# Binder substitutions at the surface of a thioesterase-like protein

The target is a fluoroacetyl-CoA-specific thioesterase-like domain-containing protein, possibly a single domain of it. The site combines its N-terminal segment with a nearby pair of strands.

Target sequence: MAQAQTLFRSGQQFEKTWEVDAAALSLNYGGDMDVLATPVIVYWIESYATECIRRAGDGSCRSVGQAVSVKHVAPAYPGSAVRLTLTVQAMFGNALRFDARAVAARDGSLIATGTHDRTLIGT

Starting 63-residue minibinder: SIAVEVYYINDKGEVEPLGALLESWIKGVSDEEIAKSYHESYPEAKRVIVKRLDGTEKEFNFD

All structures and outcomes here are computed, and none has been tested experimentally. Substitutions are in the binder, and each variant is compared with the working design, the best so far.

## The binder helix and the loop after it

In L18F/Y42F, strand residue Leu18 initially grazes target Ser10 and Met91, while loop residue Tyr42 rests against target Gln5 and Arg9 and hydrogen-bonds to the Phe8 backbone. The pair is predicted to be tolerated, with no real change in rank, and is not kept. Both phenylalanines contact Arg9, and Phe18 pairs its backbone with Ser10, perhaps offsetting the loss of the tyrosine's hydrogen bond and of binder Glu44's salt bridge to Arg9.

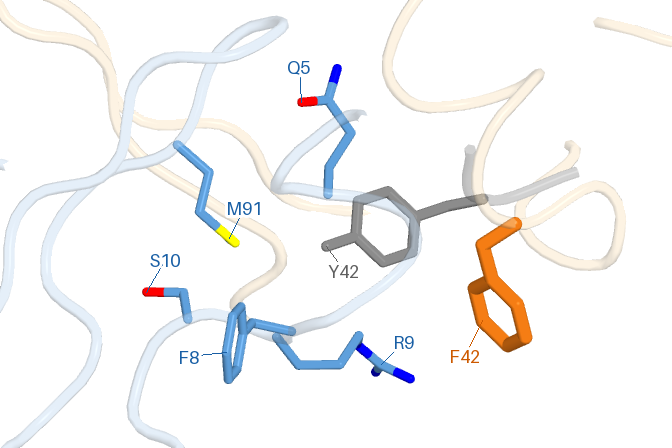
Y42F near target Gln5, Phe8 and Arg9, with the old side chain gray, the new one orange and target residues blue. Only one of the repeated predictions is pictured each time, with dashes for its possible hydrogen bonds; the text goes by what most predictions agree on, which may be fewer bonds.

S41P replaces a helix serine that lies against target Gln5. The variant ranks lower and has no reliable placement on the target. Proline lacks a backbone NH and may distort the helix.

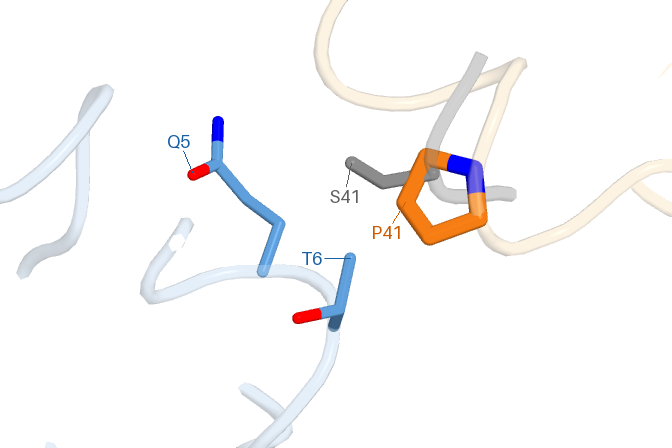
S41P with target Gln5 and Thr6.

Y42N alone removes the ring that contacts target Gln5, Phe8 and Arg9. It ranks about level, and the working design stands. Asn42 hydrogen-bonds to the Gln5 backbone, while binder Glu16 and Leu18 engage Arg9, so the ring appears dispensable.

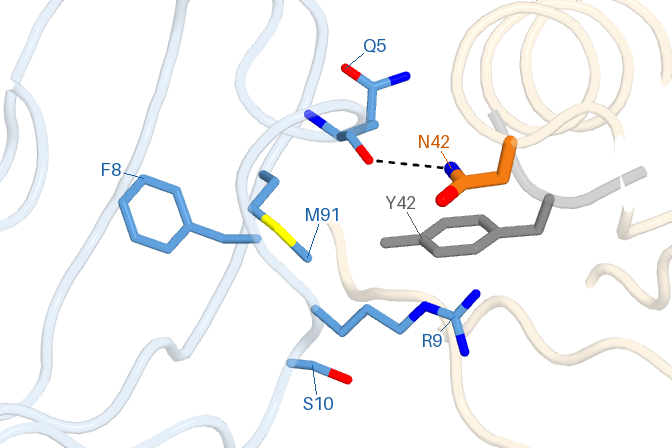
Y42N with target Gln5, Phe8 and Arg9.

## Residues facing the target strands

W25Y/V29W alters two loop residues: Trp25 covers target Ala90, Met91, Phe92, Ala95 and Leu96, and Val29 touches Phe92. The calculation disfavors the pair and leaves the binding arrangement uncertain. Either a smaller ring at 25 or crowding at 29 could be responsible.

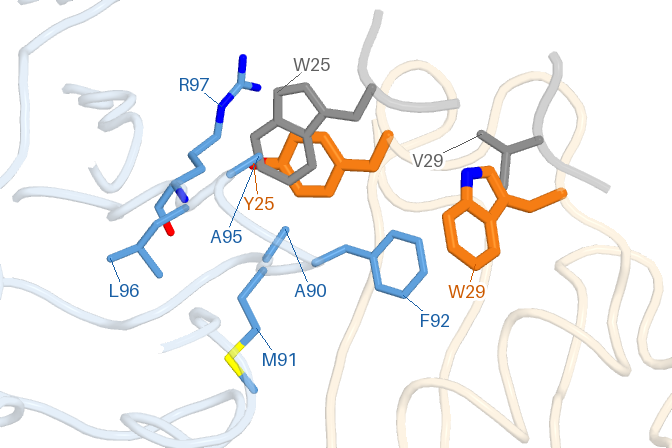
W25Y/V29W with target Ala90, Met91, Phe92 and Ala95.

S37L/Y38V changes the helix, where Ser37 hydrogen-bonds to target Gln5 and Tyr38 contacts both Gln5 and the Met91 backbone. The predicted loss is large, and no dependable complex emerges. A polar contact and an aromatic ring disappear together, so their contributions cannot be separated.

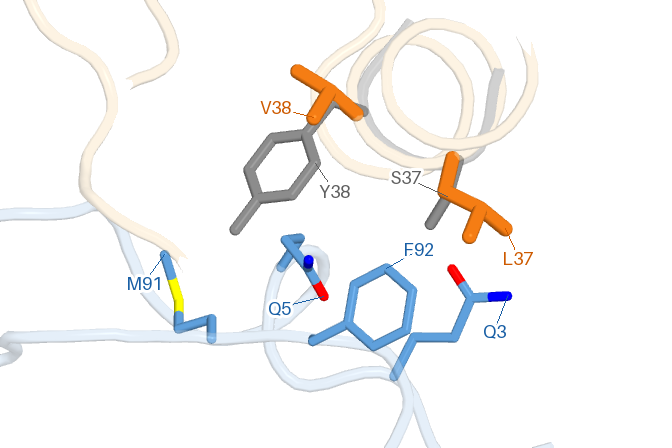
S37L/Y38V with target Gln5, Met91 and Phe92.

A20F/Y38I replaces the same tyrosine along with strand residue Ala20, which sits against target Ala90 and pairs its backbone with Met91. This variant ranks far worse and cannot be placed with confidence. Phenylalanine may overfill the strand contact, and isoleucine may substitute poorly for the ring.

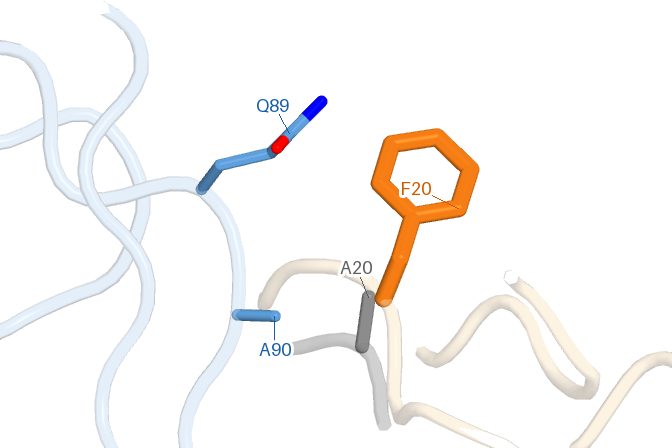
A20F with target Gln89 and Ala90.

In I2S/I34Y, the original Ile2 brushes target Gln89, and helix residue Ile34 contacts target Phe92. The pair is predicted to be severely damaging, with no trustworthy docking. Tyrosine might crowd Phe92, or serine might loosen the binder's own fold.

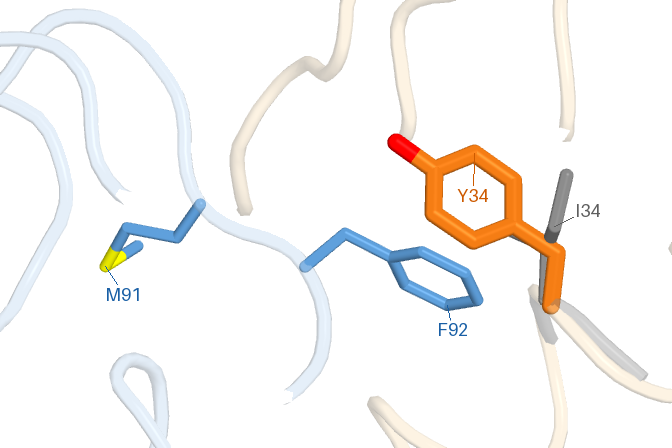
I34Y, laid onto the earlier design's pose, with target Met91 and Phe92.

## The binder's second strand and its surroundings

L21A/Y42N shortens strand residue Leu21, which touches target Phe92, and again replaces the tyrosine beside target Gln5, Phe8 and Arg9. The pair is predicted to be advantageous and becomes the working design. Ala21 still meets Phe92, and Asn42 hydrogen-bonds to Arg9 and the Gln5 backbone. Binder Tyr38 gains contact with Phe92 as Val29 and Ile34 lose it. Since Y42N alone is neutral, the gain probably depends on L21A, which may let Phe92 settle differently.

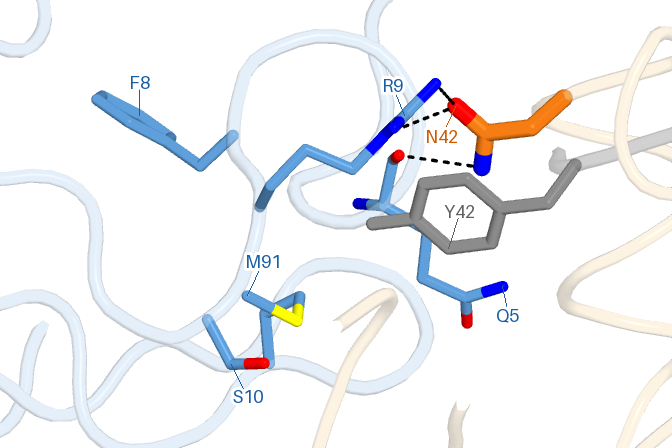
Y42N with target Gln5, Phe8 and Arg9.

G19D adds a side chain to a strand glycine whose backbone hydrogen-bonds to target Ser10. It ranks worse. Asp19 hydrogen-bonds to target Gln5 and the Met91 backbone, but binder Ile2, Leu18 and Ala20 lose their packing contacts, suggesting that it displaces the strand.

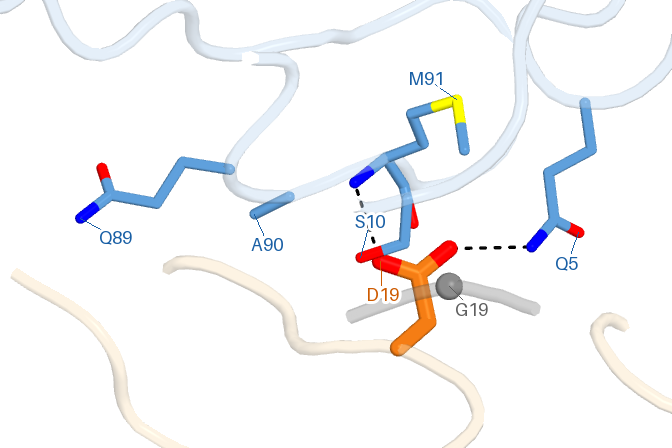
G19D with target Gln5, Ser10 and Met91.

S1M/A20D changes the terminal Ser1, which only skims target Arg97, and Ala20, which adjoins target Ala90 and Met91. The calculation strongly disfavors it and finds no convincing arrangement. Burying a charge against Ala90 is a plausible cause, though S1M is not tested separately.

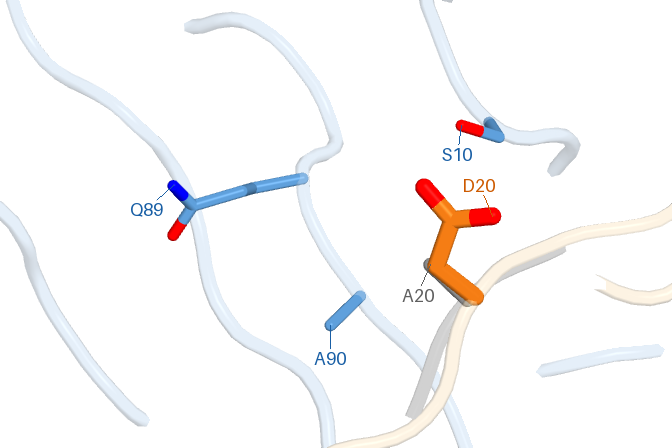
A20D with target Ser10, Gln89 and Ala90.

L18F/I26F enlarges Leu18, now against target Arg9, and loop residue Ile26, against target Phe92. It ranks far lower, and its position on the target is unresolved. Because L18F is tolerated in an earlier pair, crowding by Phe26 is the likelier explanation.

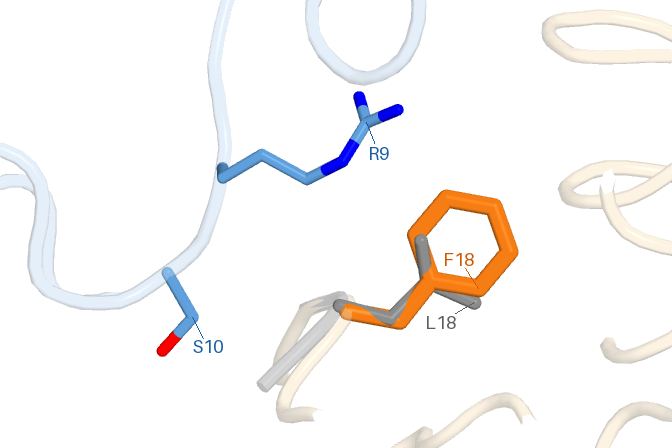
L18F with target Arg9 and Ser10.

L18F/E44I alters two partners of target Arg9: Leu18 lies along it, and loop residue Glu44 forms a salt bridge with it. The result is a predicted loss. Phe18 retains Arg9 and pairs with the Ser10 backbone, but Ile44 makes no lasting contact. The missing charge may matter, although L18F/Y42F loses the same bridge without penalty.

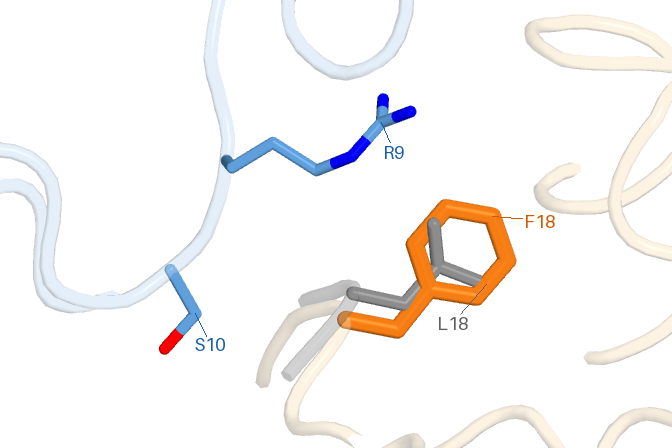
L18F with target Arg9 and Ser10.

## Around target Gln5, Arg9 and Met91

N42R replaces the asparagine that hydrogen-bonds to target Arg9 and the Gln5 backbone. It ranks higher and is carried forward. Arg42 lies against Arg9 despite their like charges, and binder Ile34 and Ser37 gain contact with target Phe92. That added packing may outweigh the repulsion, but the contacts give no clear explanation.

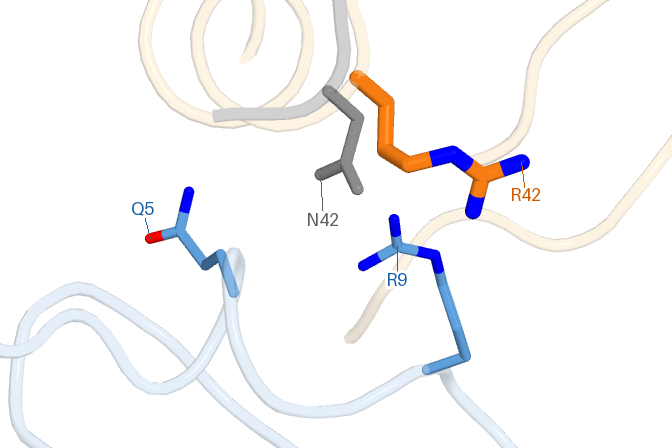
N42R with target Gln5 and Arg9.

Y38F/R42N removes the hydroxyl from Tyr38, which touches target Gln5 and Phe92 and hydrogen-bonds to the Met91 backbone, and exchanges the arginine beside target Arg9 for asparagine. The calculation favors this variant, which becomes the working design. Phe38 packs against Gln5, Met91 and Phe92, Asn42 recovers its hydrogen bonds, and binder Glu16 and Leu18 engage Arg9. Only Y38F distinguishes it from the lower-ranked L21A/Y42N design, so that substitution earns the credit. The site seems to suit a nonpolar ring better than a hydroxyl.

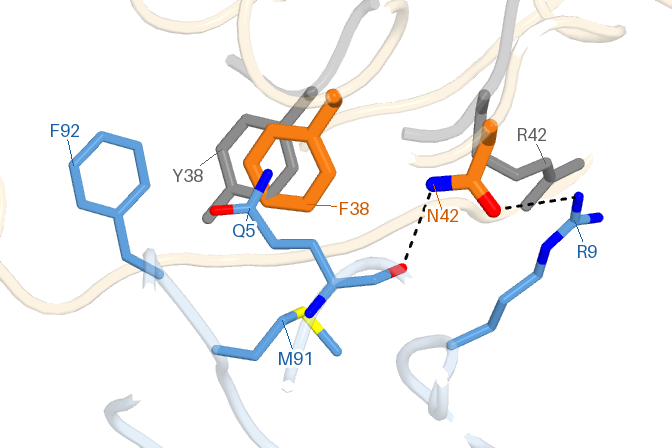
Y38F/R42N with target Gln5, Arg9, Met91 and Phe92.

A20I puts a branched side chain on the strand position that contacts target Ala90 and pairs with Met91. The predicted loss is large. Ile20 keeps both contacts, but binder Ile2 leaves target Gln89, Glu16 loses its bridge to Arg9, and Leu18 loses its backbone bond to Ser10. Extra bulk probably levers the strand away, consistent with the variants carrying phenylalanine or aspartate here.

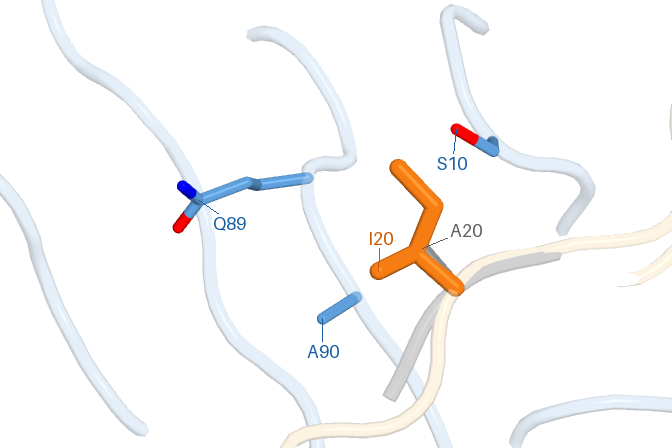
A20I with target Ser10, Gln89 and Ala90.

E16R/S41K replaces strand residue Glu16, salt-bridged to target Arg9, and Ser41, which touches target Gln5 and hydrogen-bonds to the Ala2 backbone. It ranks much worse. Arg16 finds no stable partner, while Lys41 lies across target Gln3, Gln5 and Thr6, and binder Ser37 loses its backbone bond to Gln5. Either the charge reversal or the lysine's length could account for this.

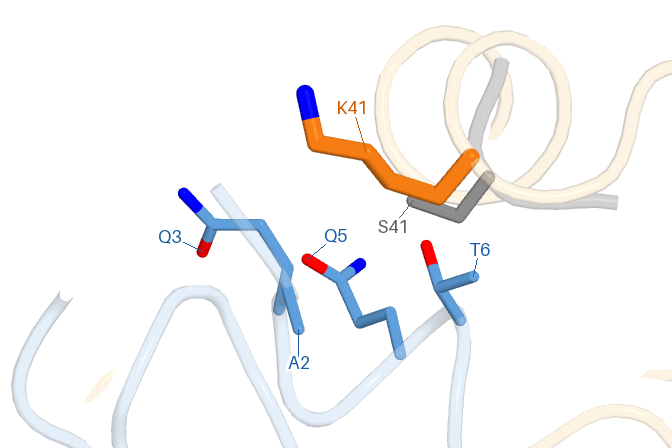
S41K with target Ala2, Gln3, Gln5 and Thr6.

W25Y/N42E changes Trp25, which spans target Ala90 to Phe92 and Ala95 to Arg97, and Asn42, hydrogen-bonded to target Gln5 and Arg9. The pair is predicted to be highly damaging. Glu42 forms a salt bridge with Arg9, but Tyr25 falls short of Leu96 and Arg97, and binder Leu18, Ala20 and Ala21 lose packing. The smaller ring is a reasonable suspect, though W25Y is never tested alone.

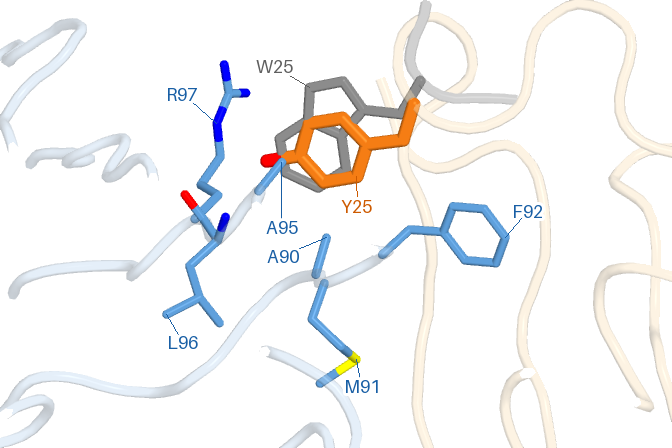
W25Y with target Phe92, Ala95, Leu96 and Arg97.

## The whole interface

The best design carries L21A/Y38F/Y42N. It ranks far above the start, and its interface is predicted with confidence.

Final sequence: SIAVEVYYINDKGEVEPLGAALESWIKGVSDEEIAKSFHESNPEAKRVIVKRLDGTEKEFNFD

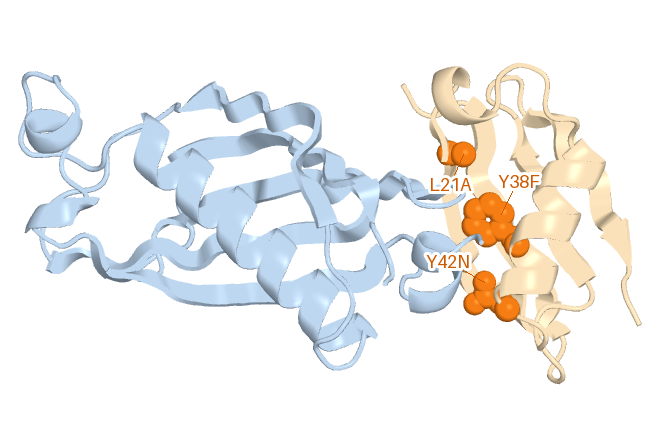
The final complex, with the target pale blue, the binder pale orange and side chains that differ from the start as orange spheres.

The predictions favor a binder strand lying close to the target, with backbone bonds to target Ser10 and Met91. Binder positions 19 and 20 do best as glycine and alanine, and alanine is also preferred at 21. Binder Trp25 provides broad cover over the target strands, while Ala21, Ile26 and a hydroxyl-free ring at 38 surround target Phe92.

The target's N-terminal segment appears to suit polar partners: binder Ser37 and Ser41 at Gln5, and Glu16 and Glu44 at Arg9. Position 42 is more permissive, with asparagine in the best design.

The calculation most clearly argues against bulk at 20, aspartate at 19 and proline at 41. Evidence from paired substitutions also cautions against shrinking Trp25, removing the ring at 38, adding large aromatics around target Phe92 and replacing the acids near Arg9. A new hydrogen bond or salt bridge does not ensure a predicted gain when neighboring packing is lost.